Designing a nanobody against a Roadblock/LC7 domain protein

The target is a Roadblock/LC7 domain-containing protein from Bacteroidota.

Target sequence, possibly a single domain of the protein: MKITAFRLGNIVSLAYDPERYGVIISMDLSGQIHLSNKETPDDIRDTIGIEVTEKLLSKFGCETAIYINGTEIIISFSGKRVTVTIDGVSYQISFLHQLQNIFYVNTGQELIDLDRLIYLIHK

Starting nanobody, numbered sequentially along the chain: QVQLQESGGGSVQAGGSLTLSCAASGYTDSLGAIGWFRQAPGKENEGVAAIFLFNGRTTYADSVKGRFTISRDNAKDTVYLRMNSLKPEDTAIYYCASFDFYYGRGSREIYWGQGTQVTVSS

Folding the sequences together gives this model.
Amino acid sequence: MKITAFRLGNIVSLAYDPERYGVIISMDLSGQIHLSNKETPDDIRDTIGIEVTEKLLSKFGCETAIYINGTEIIISFSGKRVTVTIDGVSYQISFLHQLQNIFYVNTGQELIDLDRLIYLIHK
Amino acid sequence: QVQLQESGGGSVQAGGSLTLSCAASGYTDSLGAIGWFRQAPGKENEGVAAIFLFNGRTTYADSVKGRFTISRDNAKDTVYLRMNSLKPEDTAIYYCASFDFYYGRGSREIYWGQGTQVTVSS
Repeated sequence: MKITAFRLGNIVSLAYDPERYGVIISMDLSGQIHLSNKETPDDIRDTIGIEVTEKLLSKFGCETAIYINGTEIIISFSGKRVTVTIDGVSYQISFLHQLQNIFYVNTGQELIDLDRLIYLIHK
Repeated sequence: QVQLQESGGGSVQAGGSLTLSCAASGYTDSLGAIGWFRQAPGKENEGVAAIFLFNGRTTYADSVKGRFTISRDNAKDTVYLRMNSLKPEDTAIYYCASFDFYYGRGSREIYWGQGTQVTVSS
């Protein structure tokens, strides 16, 4: 598994159902995972990332301009390109888990309220 | 331009078997998957099975594991869904779908077939 791969709290899909997503709530060294929307385990190799779009972020209640703990975070869209700018330094991303990880590393906080998201997925 | 055409649907009694075919054309050799989805009356569309085109790895929804098998022919232009031990709750319109992705990338676009009806009577 690559160092920039998935972690607990990442929002992902399974390849057999790419439009349905869940939160990784457990992961072991063999690559077995549990997603918040299923009771049975899955294999991390069957996961795919979710493409970040403006619509997706709006659905999760995420603002595209965030100021937190003295850090400014801007999420910009140009066609299918997604740029995350943190205090003037820009990163190109494609997938939601990449956005989650960049935000977490720079702020120590989750971009998306995972407890609320898990509730809404299971409702 | 991706074109997908399903065939093999029909009516069968519970416990029976059917094999669906998905003839796929116009797709690139990019890394992606072909899968089957179904929509039962009054229910949301759900994924059933997928096969990764680059390595042949298969994955299944829990509700069909052990009963359904997805496979790809040697010419790599047809994907099959062999359905055994069919139950009335398997009754649905089954759609073949193609979705492109690269390593670590989610589905960018999903291309859908027109669907084929499977009816399982008790």

All structures and binding effects described here are computed predictions, and none comes from an experiment.

What happens when the nanobody takes two changes in its CDR3 loop, F101I and I110F?

Predicted affinity increases. Binder position 101 lies against target I48 with either side chain, while position 110 trades a contact with target E19 for one with P18. Binder A50 also gains a contact with target A15. An aromatic ring often sits well against proline, which may help, though neither change is tested alone. Both are carried forward in the best design so far.

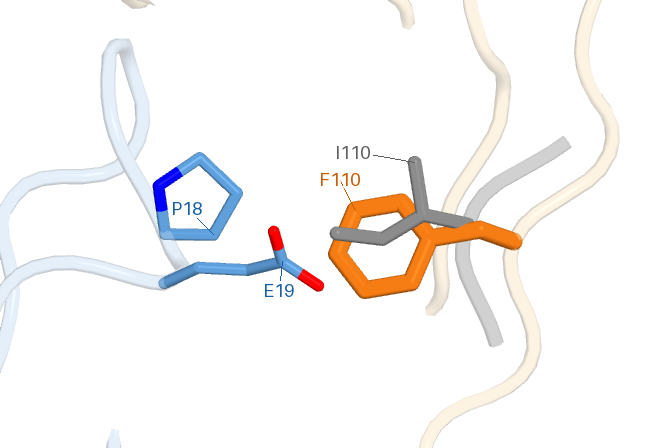
I110F is shown beside target P18 and E19, with the old side chain in gray, the new one in orange and target residues in blue. Dashes in these pictures mark polar contacts in a single prediction; the text counts only contacts that most of the models share.

How does that design respond to F99L and Y103L, both in CDR3?

It becomes a poorer predicted binder, so the changes are dropped. Leucine at 99 still meets target P18, but leucine at 103 gives up the tyrosine's contact with target Q98. Binder F52 picks up target I48, while binder G47 loses a backbone hydrogen bond to target D17. The leucines may cover less surface than the rings they replace.

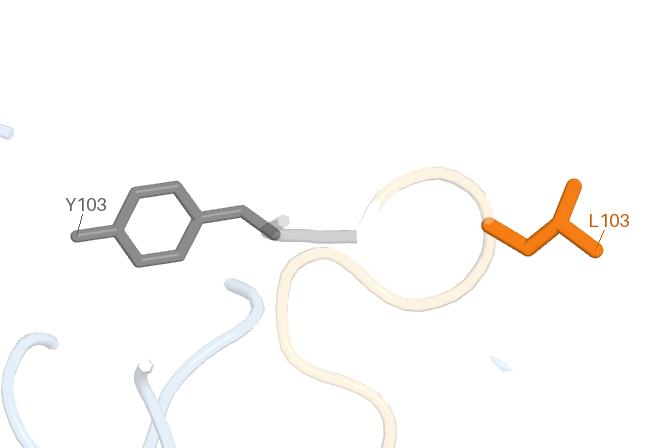
Y103L is shown with the old binder laid onto the new pose, and no target residue is near enough to draw.

What about Y102M with R108I in the same loop?

Predicted affinity falls sharply, and the pair is set aside. Binder Y102 had only grazed target F95, whereas binder R108 rested on target I48 and hydrogen-bonded to the backbone of G49. The mutant cannot be placed reliably on the target. The arginine had more contact to lose, but either change could be responsible.

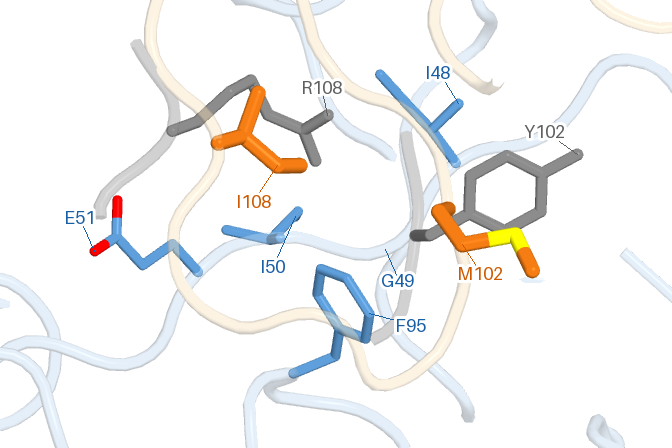
R108I and Y102M appear with target I48, G49, I50, E51 and F95.

What follows from pairing F52Y in CDR2 with Y102K in CDR3?

The mutant is expected to be a weaker binder and is not kept. Binder Y52 stays against target A15 and forms hydrogen bonds to target D46 and the backbone of R45. However, binder K102 finds no lasting partner in place of the tyrosine's light touch on target F95, and binder A50 loses target A15. New hydrogen bonds need not bring a net gain, since polar groups must shed water to make them.

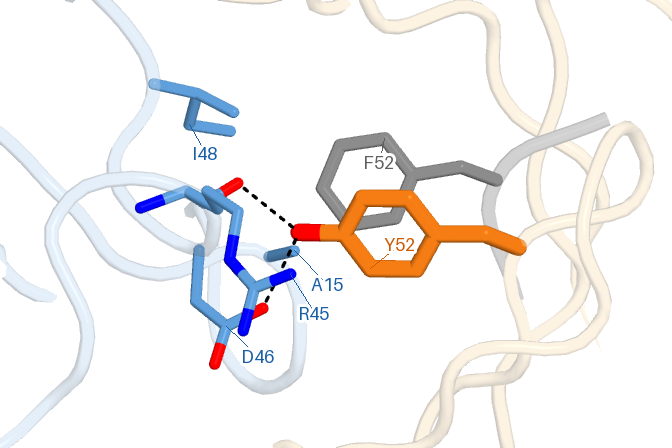
F52Y is seen among target A15, R45, D46 and I48.

What does the single CDR2 change R57Q do?

It is predicted to be severely damaging, so arginine stays. Binder R57 forms salt bridges with target D43 and D46 and lies against target R45 despite their like charges. With glutamine, no dependable bound arrangement emerges. A neutral amide cannot form those bridges, which suggests that they anchor the nanobody on this helical patch.

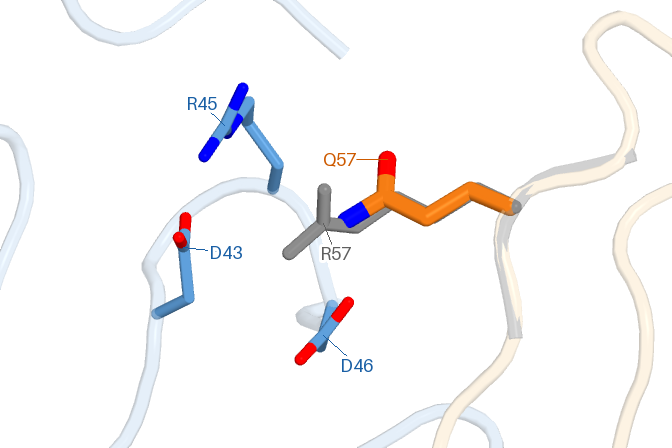
R57Q is laid onto the earlier design's pose beside target D43, R45 and D46.

How does R108Y fare in CDR3?

This is a much poorer predicted binder, and it is discarded. Tyrosine preserves the contact with target I48 and the hydrogen bond to the G49 backbone, and even reaches target P18. Elsewhere, binder G47 loses its backbone bond to target D17, and binder A50 parts from target A15. The local contacts do not explain so large a drop, though arginine's charge or flexibility may matter.

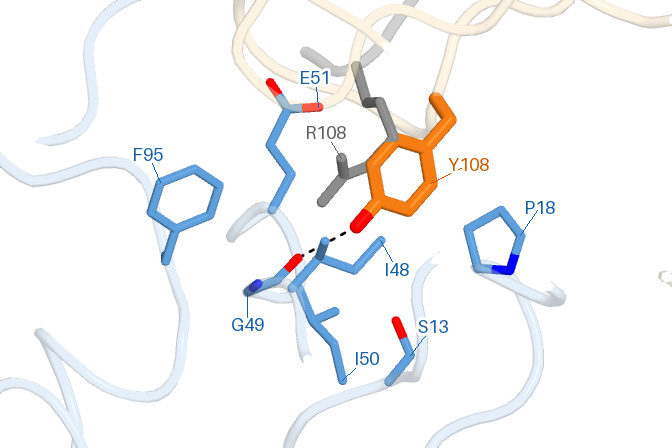
R108Y is drawn with nearby target residues, including P18, I48, G49 and E51.

What if two methionines enter CDR3, through F99M and R108M?

Predicted affinity decreases steeply, and neither is retained. Binder F99 had rested on target P18, and binder R108 on target I48 and G49, but the mutant's placement is too uncertain to give new contacts. Methionine is long and flexible but uncharged, so the result fits a need for arginine at 108, although losing the ring at 99 may contribute.

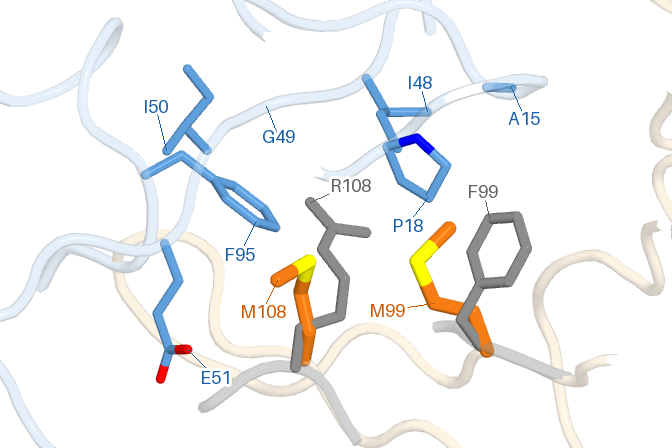
R108M and F99M are laid onto the earlier pose near target residues including P18, I48 and G49.

What is the effect of Y103S together with R105T?

The pair is predicted to be advantageous. In CDR3, position 103 leaves target Q98 and now brushes target E51 and F95. Position 105 exchanges a glancing contact with target S94 for packing against K80. Smaller side chains may let the loop settle differently, and a neutral threonine should suit a neighboring lysine better than arginine would. Both changes join the best design so far.

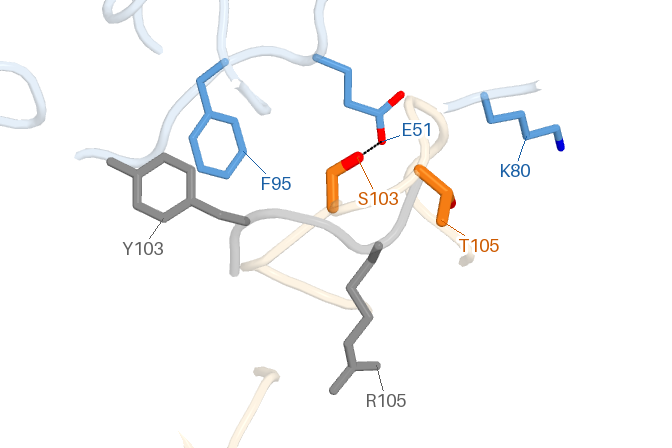
Y103S and R105T are shown near target E51, K80 and F95, with the old binder laid onto the new pose.

How do R57S and T59I affect the updated design?

The mutant is expected to bind far more weakly and is dropped. No trustworthy complex is predicted. In CDR2, serine cannot reproduce the salt bridges from R57 to target D43 and D46. Binder T59 had touched target A15, Y16 and D46, with a hydrogen bond to D46 that an isoleucine side chain cannot make. Both changes thus remove polar partners of one aspartate, a plausible cause of the loss.

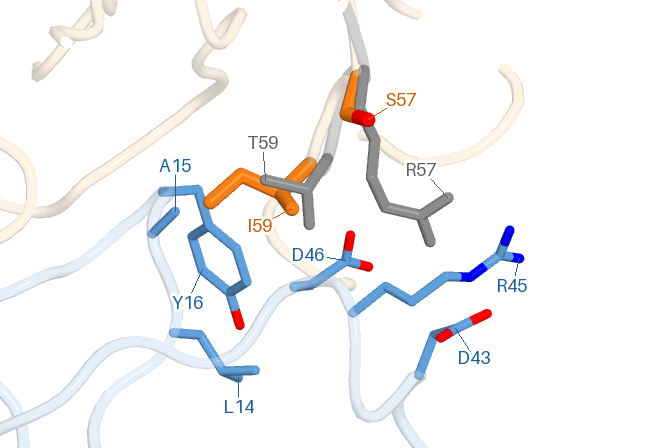
T59I and R57S are laid onto the earlier pose near target residues including Y16, D43, R45 and D46.

What comes of A33I in CDR1?

It yields a better predicted binder. Alanine made no consistent contact, whereas isoleucine reaches target I48, probably adding useful hydrophobic packing. CDR3 contacts shift too: binder Y102 meets target S94, and backbone hydrogen bonds to target E51 pass from binder S107 and R108 to S103 and G104. Binder T59 loses target A15. A33I becomes part of the best design so far.

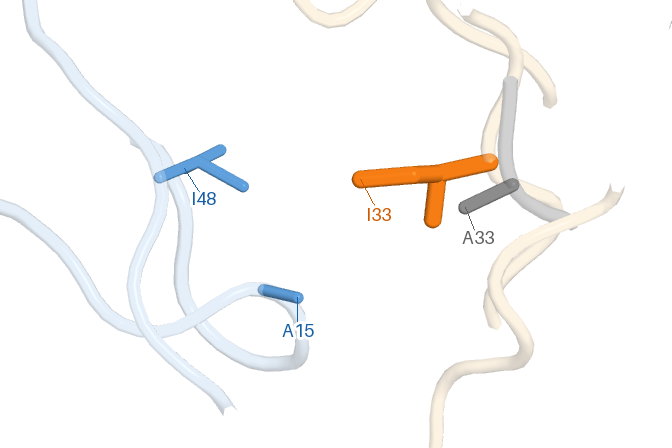
A33I is shown next to target A15 and I48.

Where do L31F in CDR1 and F99L in CDR3 lead?

Predicted affinity decreases, so both are left behind. Binder position 31 has no stable contact with either side chain, and position 99 keeps target P18. The losses lie farther along CDR3, where Y102 leaves target S94 and F95, and S103 loses its backbone bond to target E51. The ring at 99 may help hold the loop in shape, though this pair cannot establish that.

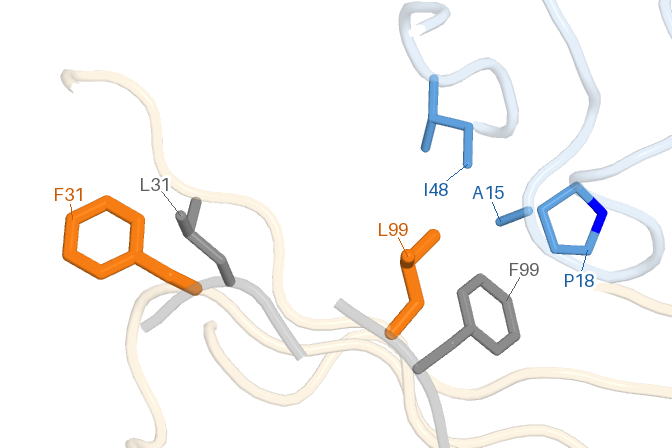
F99L and L31F appear with target A15, P18 and I48.

What does R57Q do now that Y103S, R105T and A33I are in place?

Once more it is predicted to be highly damaging and is rejected. The arginine's salt bridges to target D43 and D46 are unavailable to glutamine, and the nanobody again has no reliable placement. The gains in the other loops apparently cannot replace this anchor.

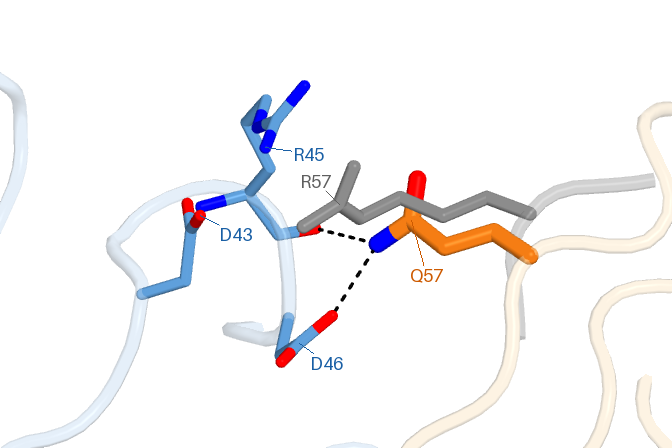
R57Q is drawn beside target D43, R45 and D46.

And what of L31F by itself?

It is predicted to be tolerated, with affinity about unchanged, and the best design so far keeps its leucine. Neither side chain at binder position 31 engages the target consistently. This points to F99L as the likelier cause of the loss when the two were combined.

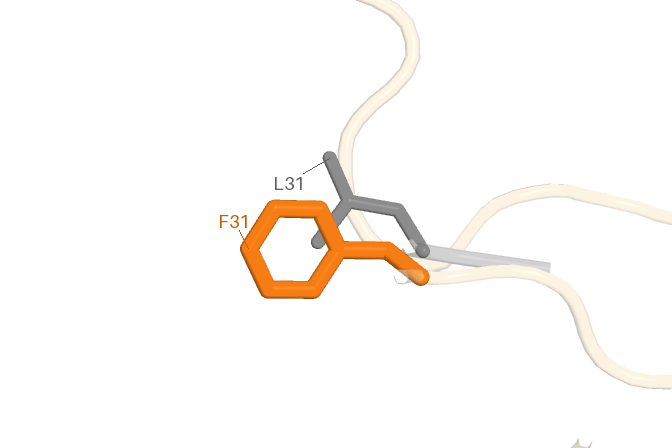
L31F is shown with no target residue close enough to draw.

How does F99L fare alongside E109K in CDR3?

The result is a poorer predicted binder, which is not carried forward. Binder L99 still touches target P18. Binder E109 had no regular partner, but lysine puts a positive charge near target K80, where repulsion is plausible. Binder R108 gains a backbone bond to target E51 as binder S103 loses one, and binder D62 and Y102 lose their packing on target T40 and S94, respectively. Either change could contribute.

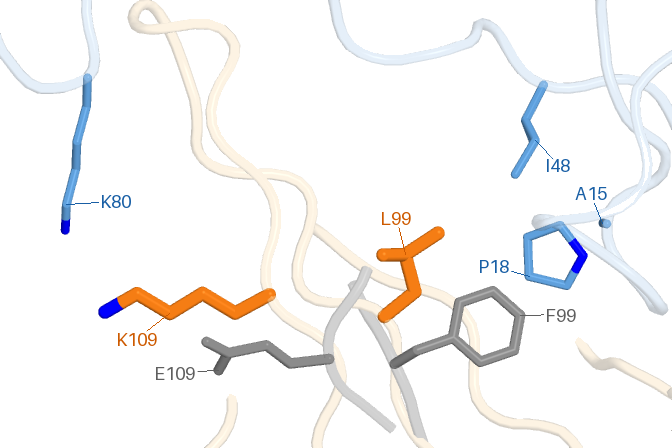
F99L and E109K are seen with target A15, P18, I48 and K80.

What happens with F52L in CDR2 and S103V in CDR3?

Weaker binding is expected, and the pair is dropped. Binder F52 spanned target A15, D46 and I48, while leucine reaches only A15. Valine at 103 lies against target F95 but lacks the serine's hydrogen bonds to target E51. Binder T59 and Y102 also lose contacts, and binder K65 approaches the like-charged target K38. A salt bridge from binder E44 to target R20 and a backbone bond from binder G47 to target D17 appear, but do not seem to compensate.

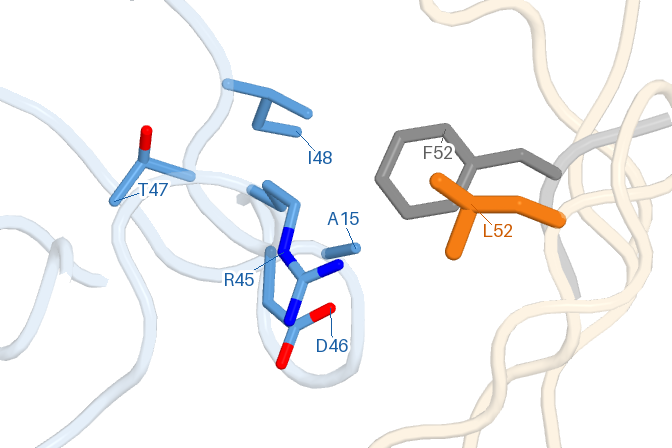
F52L is shown among target A15, R45, D46, T47 and I48.

How does the design take Y102V and G106P in CDR3?

These changes are predicted to be damaging and are not adopted. Binder Y102 lay against target E51, S94 and F95 and hydrogen-bonded to the backbone of K80, whereas valine merely skims F95. Position 106 moves its faint contacts from target E51 and T53 to K80 and R81. Binder S103 loses its bonds to target E51, and binder F52 loses target I48. The shorter side chain, proline's rigid backbone or both may unsettle the loop.

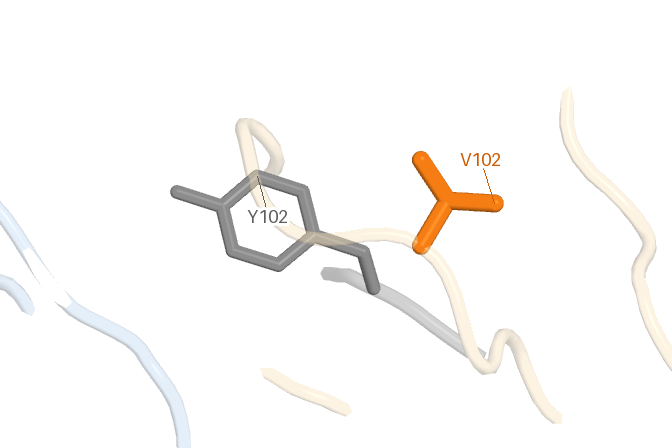
Y102V is shown with the old binder laid onto the new pose and no target residue within drawing range.

What does exchanging one positive side chain for another, R57K, do?

Predicted affinity drops greatly, so arginine remains. Lysine keeps the contact with target R45 and the salt bridge to D46, but not the bridge to D43. Binder F52 also loses target D46. Charge alone appears insufficient: arginine's broad guanidinium group can engage two carboxylates more readily than lysine's single amino group.

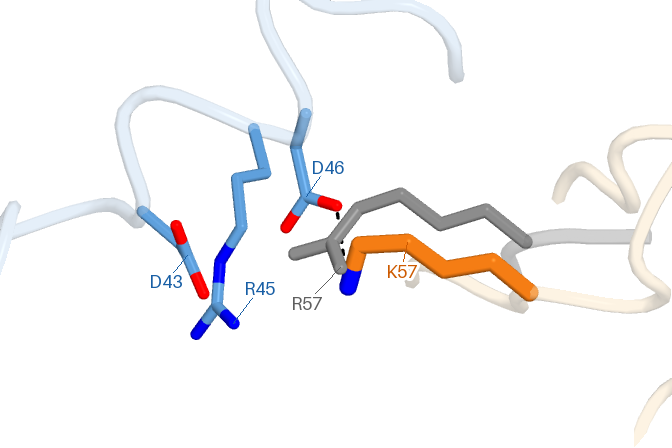
R57K appears beside target D43, R45 and D46.

What results from combining F52L with G104Y in CDR3?

The mutant is expected to be a weaker binder and is set aside. Binder L52 again holds target A15 but loses D46 and I48. Binder G104 had a backbone bond to target E51, while tyrosine there makes no persistent contact. Binder T59 and S103 lose hydrogen bonds, and binder Y102 leaves target S94. New contacts from binder T59 to target A15 and binder R108 to target E51 seem too little to offset this, and the cost cannot be divided between the two changes.

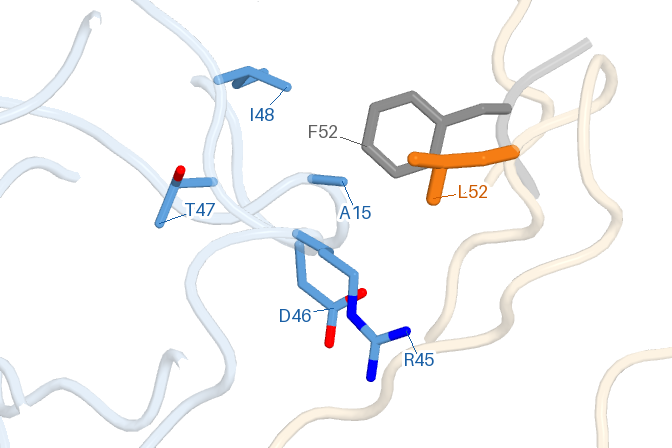
F52L is drawn with target A15, R45, D46, T47 and I48.

Which design comes out best overall?

It carries A33I, F101I, Y103S, R105T and I110F. It is a far better predicted binder than the starting nanobody, and its interface is modelled with confidence.

Final sequence: QVQLQESGGGSVQAGGSLTLSCAASGYTDSLGIIGWFRQAPGKENEGVAAIFLFNGRTTYADSVKGRFTISRDNAKDTVYLRMNSLKPEDTAIYYCASFDIYSGTGSREFYWGQGTQVTVSS

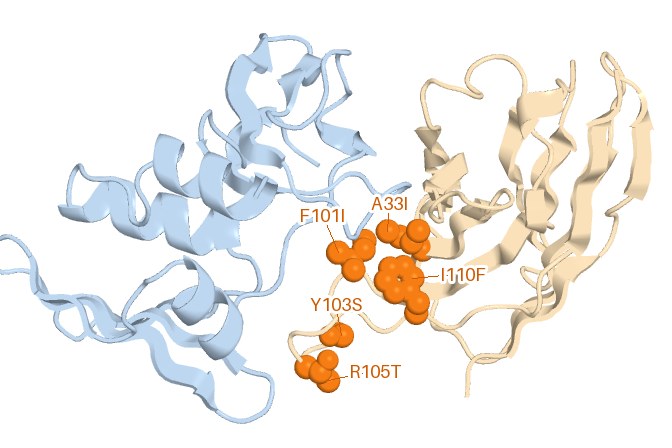
The whole final complex shows the target in pale blue and the binder in pale orange, with side chains that differ from the start as orange spheres.

What does this target want from a binder?

The predictions most clearly favor arginine at binder position 57, bridging target D43 and D46, and at 108, bonding to the backbone of target G49. Every mutant replacing either has much lower predicted affinity, even with lysine at 57.

They also favor hydrophobic cover for target I48, A15 and P18. Binder I33 and I101 meet I48, F52 spans A15 and I48, and F37, F99 and F110 surround P18. Of the retained changes, only A33I is shown to help on its own. Binder A50 and A61 against target Y16, and binder D62 against target K38 and T40, also contribute contacts, though none is varied.

Around target E51, the favored CDR3 has small residues, S103 and G104, making backbone hydrogen bonds, with binder Y102 reaching target S94 and F95. In CDR2, T59 supplies a hydrogen bond to target D46. On the less direct evidence of paired changes, the predictions favor avoiding loss of the rings at binder positions 52, 99 and 102, bulkier residues at 103 and 104, proline at 106, and positive charge near target K80.